The target was an M15 family metallopeptidase from Peribacillus: MKVALRTLLERSVKKMGNGMNPVVKASALEMVERAYNEGITVQISAGYRSLEEQANLFGQGRVYSYKGKNYSNLAKPIVTNAKPGQSYHNYGLAIDFFIVSDDGRRAIWTVNSKWQRVAAIGKGLGFKWGGDWSSFKDYPHLKMTGGLS

The starting design was a 92-residue minibinder: MSEEYEILLEARSKLSGKKFTQSSIGVKFIVMLQAAASGAEVDGLISEELHQAYRAAFYALEKLFNSKNPESARKKLLKKVEKLIEELEEEQ

The predicted pose of the binder on its target:
Amino acid sequence: MKVALRTLLERSVKKMGNGMNPVVKASALEMVERAYNEGITVQISAGYRSLEEQANLFGQGRVYSYKGKNYSNLAKPIVTNAKPGQSYHNYGLAIDFFIVSDDGRRAIWTVNSKWQRVAAIGKGLGFKWGGDWSSFKDYPHLKMTGGLS
Amino acid sequence: MSEEYEILLEARSKLSGKKFTQSSIGVKFIVMLQAAASGAEVDGLISEELHQAYRAAFYALEKLFNSKNPESARKKLLKKVEKLIEELEEEQ
């Protein structure tokens, strides 16, 4: 039983949050729809992350203050090297995606022609893909850094 | 037993082996950590504790690929994988 496109879009909007760049959000949803029309069931897993949220993440495993507030949390492990403002997610310029099973109930972790095809659709919409990096690849990652004028 | 659990068990086995190399790390494991750390889930039932464990494991994976001391980085990643296995078993 195939998951409905509406379900994938609703899940994706929820994960992107309210701070997305509007061009990036529209392009992300268009990518989901175009992939779906080719038989590929894709979801967005992340989009906007606020500066405060980033400060909380960066403060894990550190002594850290930001804009007069203490974000230190030595009880938790370090999870990022990005300070607030150092992630494209903080500007709503990046999304992460993954592929789900046809029924929409399981994630699919095999990197195959479906992953490559979704990335190709995204690149045609103006995204840059982390799977194209020459070093440690970030397969879920898509960002728009140029041409947003 | 979920595919994520099976991937983690295989990763633990490879990370524990005497002949570990970075090239032996499977792409499924890398992609699973990348996506889960970013927030990938189905049915909206991942606990904050499990999500946090994925973030820590992904950070350890990145350090392994960028570290001048790969044996120390391997041990740190192994510890994070073991924590993930424990979290998944507790959520069963």

The site had three parts. The binder's first two helices lay against a largely hydrophobic patch around target Trp109, Val111, Trp115 and Tyr139. The loop after helix 2 ran past target Lys15, Phe98, Arg105 and Arg106. Helix 3 covered target Phe136 and the target loop from Pro77 to Asn81. Every verdict on binding here came from a predicted interface score, and the structures were also computed rather than measured. All mutations were in the binder, each made on the working design, meaning the best one so far.

## Design 1: positions 42 and 59

With proline in place of Val42 and phenylalanine in place of Tyr59, the design scored about level with the start, and neither mutation was kept. Pro42 retained valine's loop contacts, added packing against target Val100 and Ala107, and made backbone hydrogen bonds to target Arg11 and Gln43. Binder Asp43 also paired with that arginine. In helix 3, Phe59 still covered the target loop but had no hydroxyl to bond with target Asn81. A gain and a loss may have cancelled, or both may have mattered little.

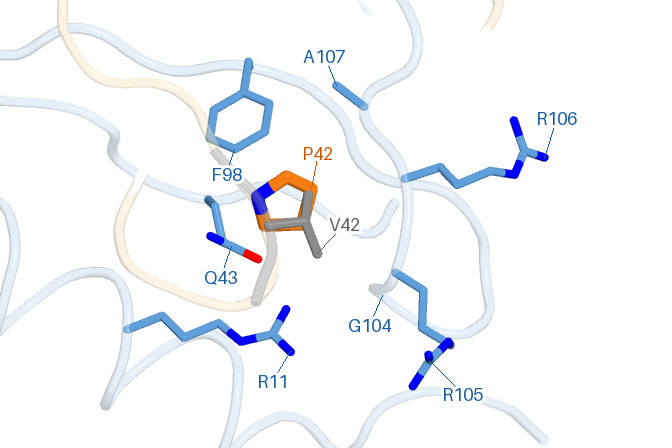
Proline (orange) in place of Val42 (gray), with target residues in blue, including Arg11, Gln43, Phe98 and Arg105. In every panel, a dashed line is a polar contact in that particular model; only those that persist from model to model count as bonds in the text.

## Design 2: positions 32 and 55

Tryptophan went in place of both Met32 and Arg55, and predicted affinity fell sharply. Met32 in helix 2 had rested on target Trp109, and Arg55 in helix 3 on target Leu57 and Val79. The variant could not be placed reliably, so it is only an inference that rigid indole rings fitted poorly where flexible chains had been.

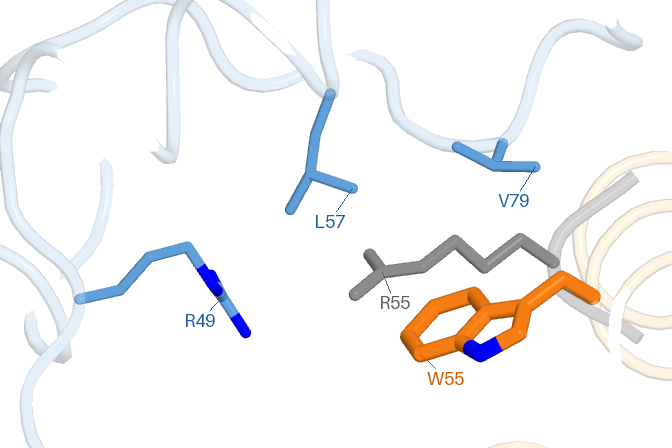
Tryptophan in place of Arg55, with target Arg49, Leu57 and Val79.

## Design 3: positions 3, 30 and 56

Isoleucine in place of Glu3, leucine in place of Ile30 and phenylalanine in place of Ala56 scored far below the working design. Glu3 had only grazed the target, while Ile30 had touched target Phe136 and Ala56 target Pro77. The jump in size at 56 was a plausible culprit, but there was no trustworthy pose to check it against.

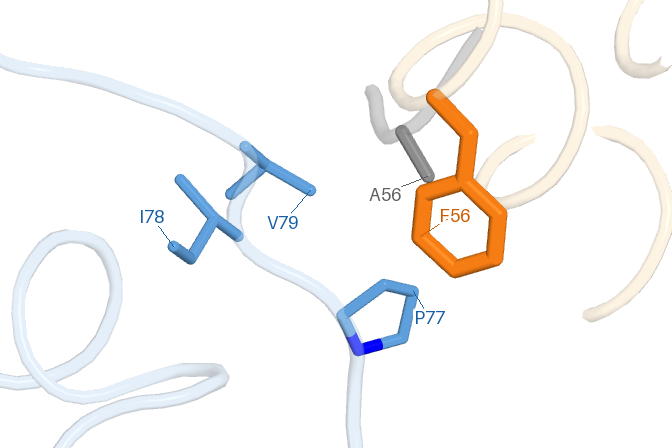
Phenylalanine in place of Ala56, with target Pro77, Ile78 and Val79.

## Design 4: positions 32, 39 and 59

With alanine in place of Met32, glutamine in place of Gly39 and threonine in place of Tyr59, the modelled interaction got much weaker. The new arrangement was uncertain. Shorter side chains at 32 and 59 probably gave up packing on target Trp109 and Ile78 through Asn81. Glutamine may also have strained the loop where the Gly39 backbone had bonded to target Lys15.

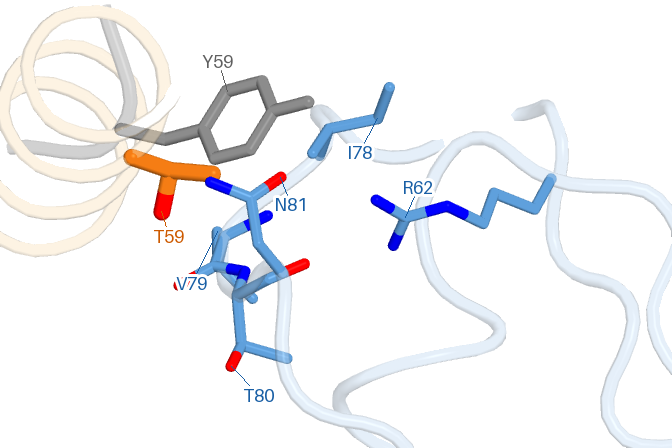
Threonine in place of Tyr59, with target Arg62 and Ile78 through Asn81.

## Design 5: positions 4 and 35

Methionine in place of Glu4 and aspartate in place of Ala35 brought a steep fall in predicted affinity. Both original residues had touched target Trp109, with Glu4 also hydrogen bonding to it. No dependable structure emerged, but methionine is a poor hydrogen bond acceptor, and burying a carboxylate among hydrophobic groups is usually costly. Either could have hurt.

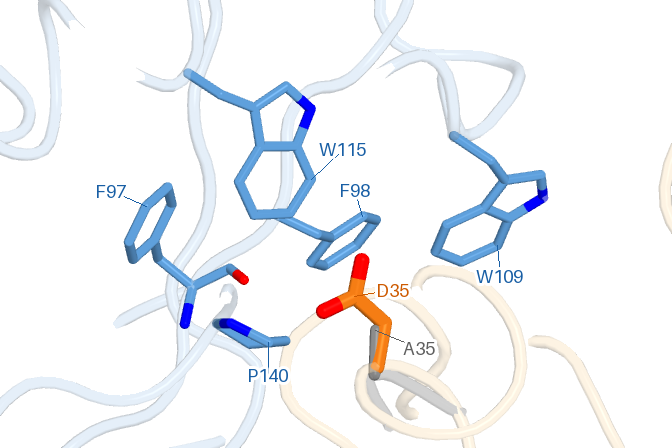
Aspartate in place of Ala35, overlaid on the earlier design's pose, with target Phe98, Trp109, Trp115 and Pro140.

## Design 6: positions 41 and 43

This design had glutamine in place of Glu41 and glutamate in place of Asp43, and it scored far below the working design. Position 41 lost its salt bridge and packing with target Lys15. Glu43 formed a salt bridge with target Arg11, whereas aspartate had merely brushed target Arg105. The loop may have needed an acidic partner for the lysine more than one for the arginine.

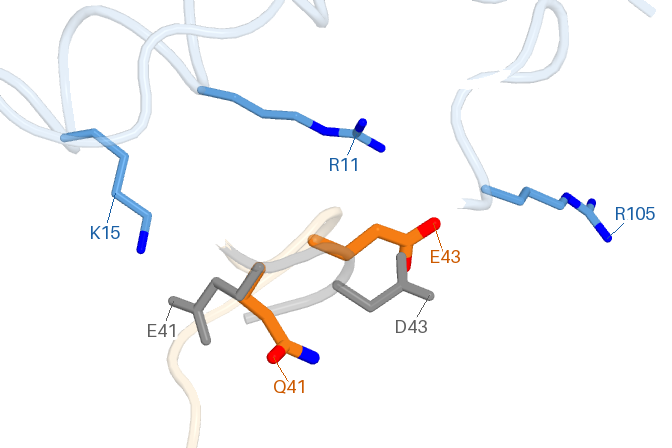
Glutamine in place of Glu41 and glutamate in place of Asp43, with target Arg11, Lys15 and Arg105.

## Design 7: positions 31, 38 and 41

Tyrosine in place of Val31, arginine in place of Ser38 and valine in place of Glu41 made the modelled interaction far weaker. Tyr31 stayed in valine's hydrophobic patch and bonded to the backbone of target Ile99. Arg38 traded serine's hydrogen bond to target Ser45 for salt bridges with target Asp96 and Asp138. Those new contacts did not explain the drop. Crowding along helix 2 was one possibility, and Val41 lost the salt bridge to target Lys15, echoing design 6.

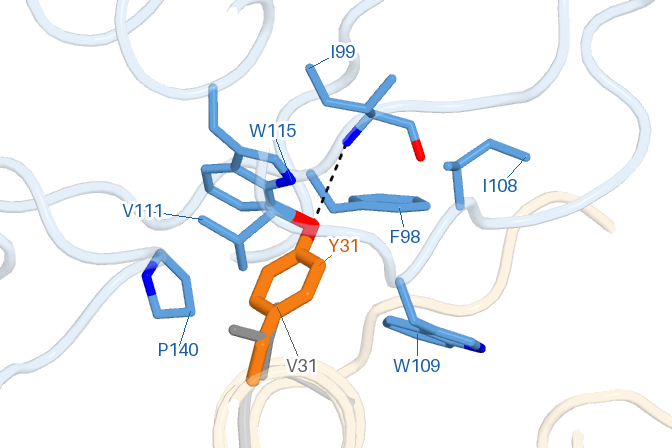
Tyrosine in place of Val31, with target Ile99, Trp109, Val111, Trp115 and Pro140.

## Design 8: positions 30 and 55

With tyrosine in place of Ile30 and lysine in place of Arg55, predicted affinity fell a long way. The binder's position was too uncertain to read contacts from. Tyrosine may have crowded target Phe136, or lysine, despite keeping the charge, may have covered target Leu57 and Val79 less well than arginine.

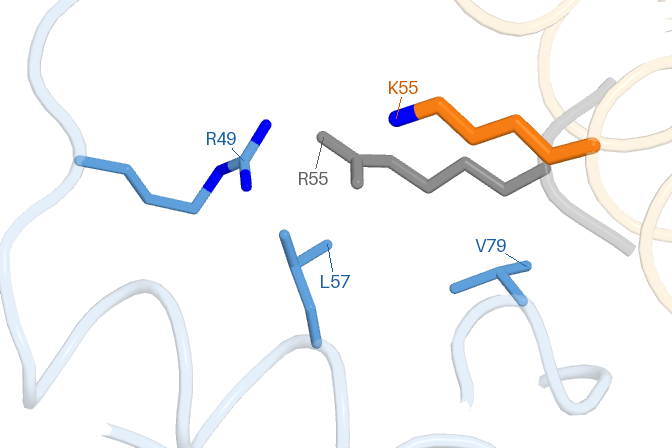
Lysine in place of Arg55, with target Arg49, Leu57 and Val79.

## Design 9: positions 42, 45 and 52

Proline in place of Val42, glutamate in place of Leu45 and asparagine in place of Gln52 scored above the working design, and all three were carried forward. Pro42 repeated its broader packing and backbone bonds, and binder Asp43 again paired with target Arg11. Leu45 had made no consistent contact, but Glu45 took over the salt bridge to target Lys15 from binder Glu41. Asn52 in helix 3 preserved the hydrogen bond to target Gln60.

A stiffer, more acidic loop plausibly suited this basic patch, though no mutation was tested alone.

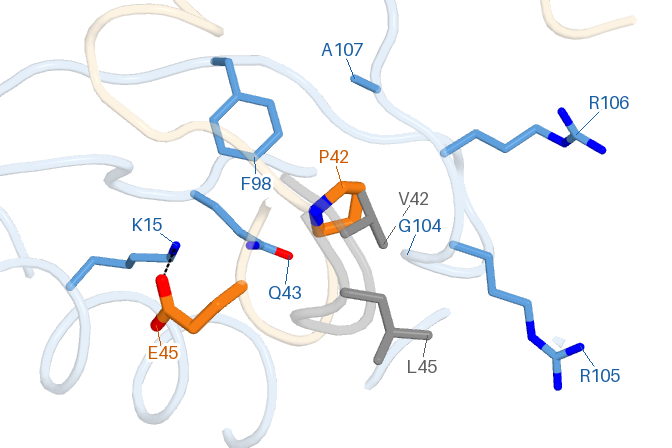
Proline in place of Val42 and glutamate in place of Leu45, with target Lys15, Gln43, Phe98 and Arg105.

## Design 10: positions 28, 34 and 42

Next came tryptophan in place of Lys28, phenylalanine in place of Gln34 and tyrosine in place of Pro42, and the modelled interaction got much weaker. Lys28 had lain along target Trp109 and Thr110, and Gln34 had bonded to the backbone of target Lys137 and Tyr139. The variant had no credible pose. Likely costs included the extra bulk, phenylalanine's inability to make glutamine's bonds, and the loss of proline's fit.

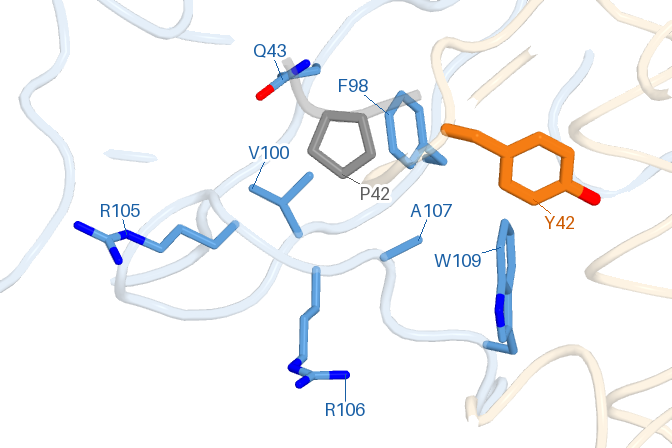
Tyrosine in place of Pro42, overlaid on the earlier design's pose, with target Phe98, Val100, Arg105 and Arg106.

## Design 11: positions 35 and 38

Arginine in place of Ala35 and threonine in place of Ser38 scored far below the working design. Ala35 had sat against target Trp109, and Ser38 against target Ser45 and Asp96. This face of helix 2 may have had little spare room, although the new geometry was too doubtful to confirm that.

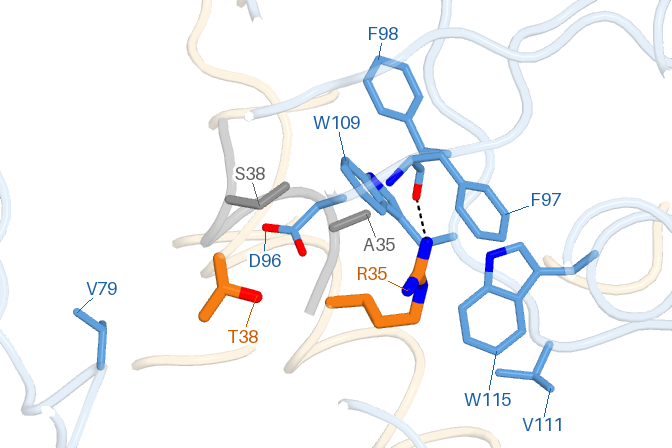
Arginine in place of Ala35 and threonine in place of Ser38, with target Asp96, Phe98 and Trp109.

## Design 12: positions 58 and 80

With alanine in place of Phe58 and arginine in place of Lys80, predicted affinity rose, and this became the working design. Arg80 in helix 4 settled against target Pro77, which lysine had scarcely reached. Ala58 gave up phenylalanine's contact with target Phe136, which remained covered by binder Leu61, Glu62 and Phe65. Arginine's broad end group may have added useful packing, or removing the ring may have eased crowding. The two effects were not separated.

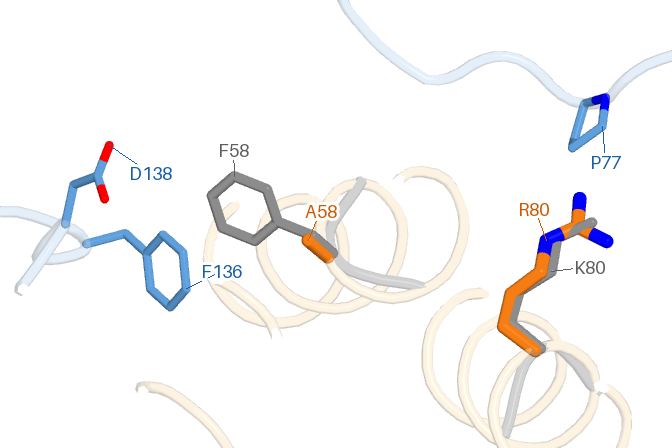
Alanine in place of Phe58 and arginine in place of Lys80, with target Pro77, Phe136 and Asp138.

## Design 13: positions 26 and 35

Serine in place of Gly26 and glycine in place of Ala35 left predicted affinity essentially unchanged, and neither was kept. Loop position 26 made no lasting contact either way. Gly35 only skimmed target Trp109, and binder Glu3 lost its packing on that ring. Compared with designs 5 and 11, this suggested that staying small and uncharged at 35 mattered more than alanine's contact.

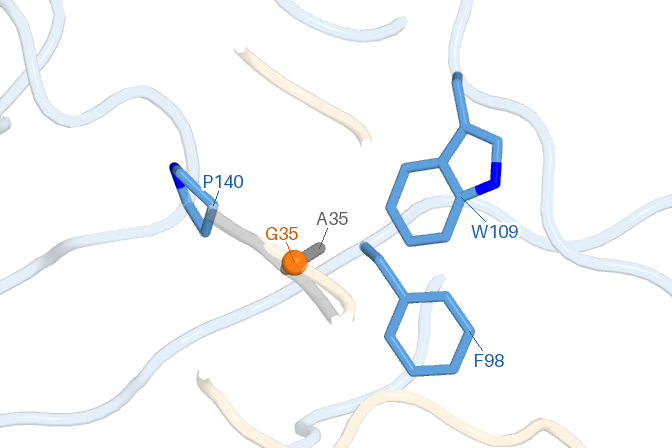
Glycine in place of Ala35, with target Phe98, Trp109 and Pro140.

## Design 14: positions 39 and 52

With serine in place of Gly39 and glutamate in place of Asn52, the modelled interaction got weaker. Ser39 still bonded to target Lys15, but binder Pro42 lost its backbone bond to target Arg11, suggesting a shifted loop. Glu52 touched target Pro77 and no longer bonded to target Gln60. Either loss could have contributed.

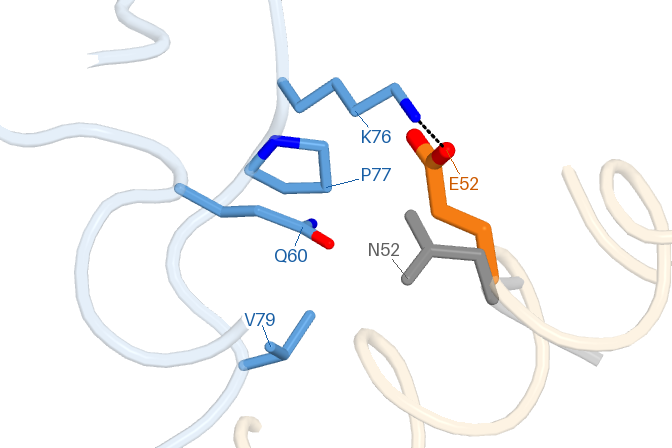
Glutamate in place of Asn52, with target Gln60, Lys76, Pro77 and Val79.

## Design 15: positions 34, 42 and 56

Valine in place of both Gln34 and Pro42, with serine in place of Ala56, scored below the working design. Val34 kept its packing and added target Phe136, but lost glutamine's bonds to the target backbone. Val42 retained its backbone bonds while losing contact with target Phe98, Val100 and Ala107. Ser56 still touched target Pro77, and the salt bridge to target Lys15 returned from binder Glu45 to Glu41. The losses at 34 and 42 seemed the likeliest causes.

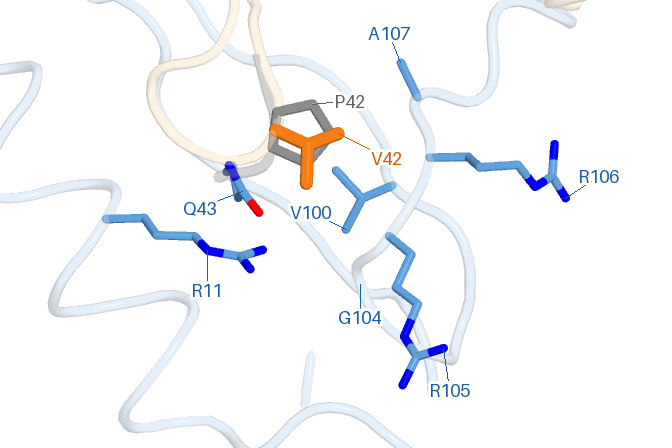
Valine in place of Pro42, with target Arg11, Gln43, Val100 and Arg105.

## What the predictions favored

Design 12 was the best overall and scored above the start, carrying Pro42, Glu45, Asn52, Ala58 and Arg80: MSEEYEILLEARSKLSGKKFTQSSIGVKFIVMLQAAASGAEPDGEISEELHNAYRAAAYALEKLFNSKNPESARKKLLKRVEKLIEELEEEQ

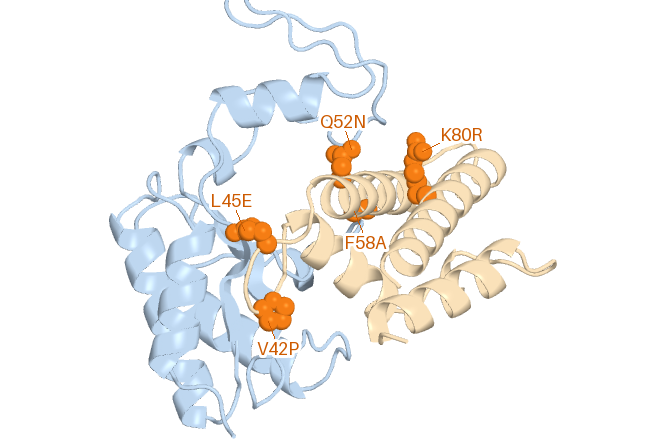
The final complex, with the target pale blue, the binder pale orange and side chains that differ from the start as orange spheres.

Because mutations came in groups, the preferences at single positions were inferences. Around target Trp109 and Tyr139, the predictions favored aliphatic packing from binder Ile7, Val27, Ile30, Val31 and Met32, a small residue at 35, and hydrogen bonds from Glu4, Gln34 and Ser38. In the binder's loop they favored glycine at 39, proline at 42, and acidic side chains facing target Arg11 and Lys15. Further along, they favored an amide at 52 for target Gln60, an aromatic ring at 59 against the target loop, and alanine at 58 together with arginine at 80.

They argued against adding bulk to the contact face of helix 2, putting a charge at 35, replacing the amide at 34 with a hydrophobic group, and leaving target Lys15 without an acidic partner.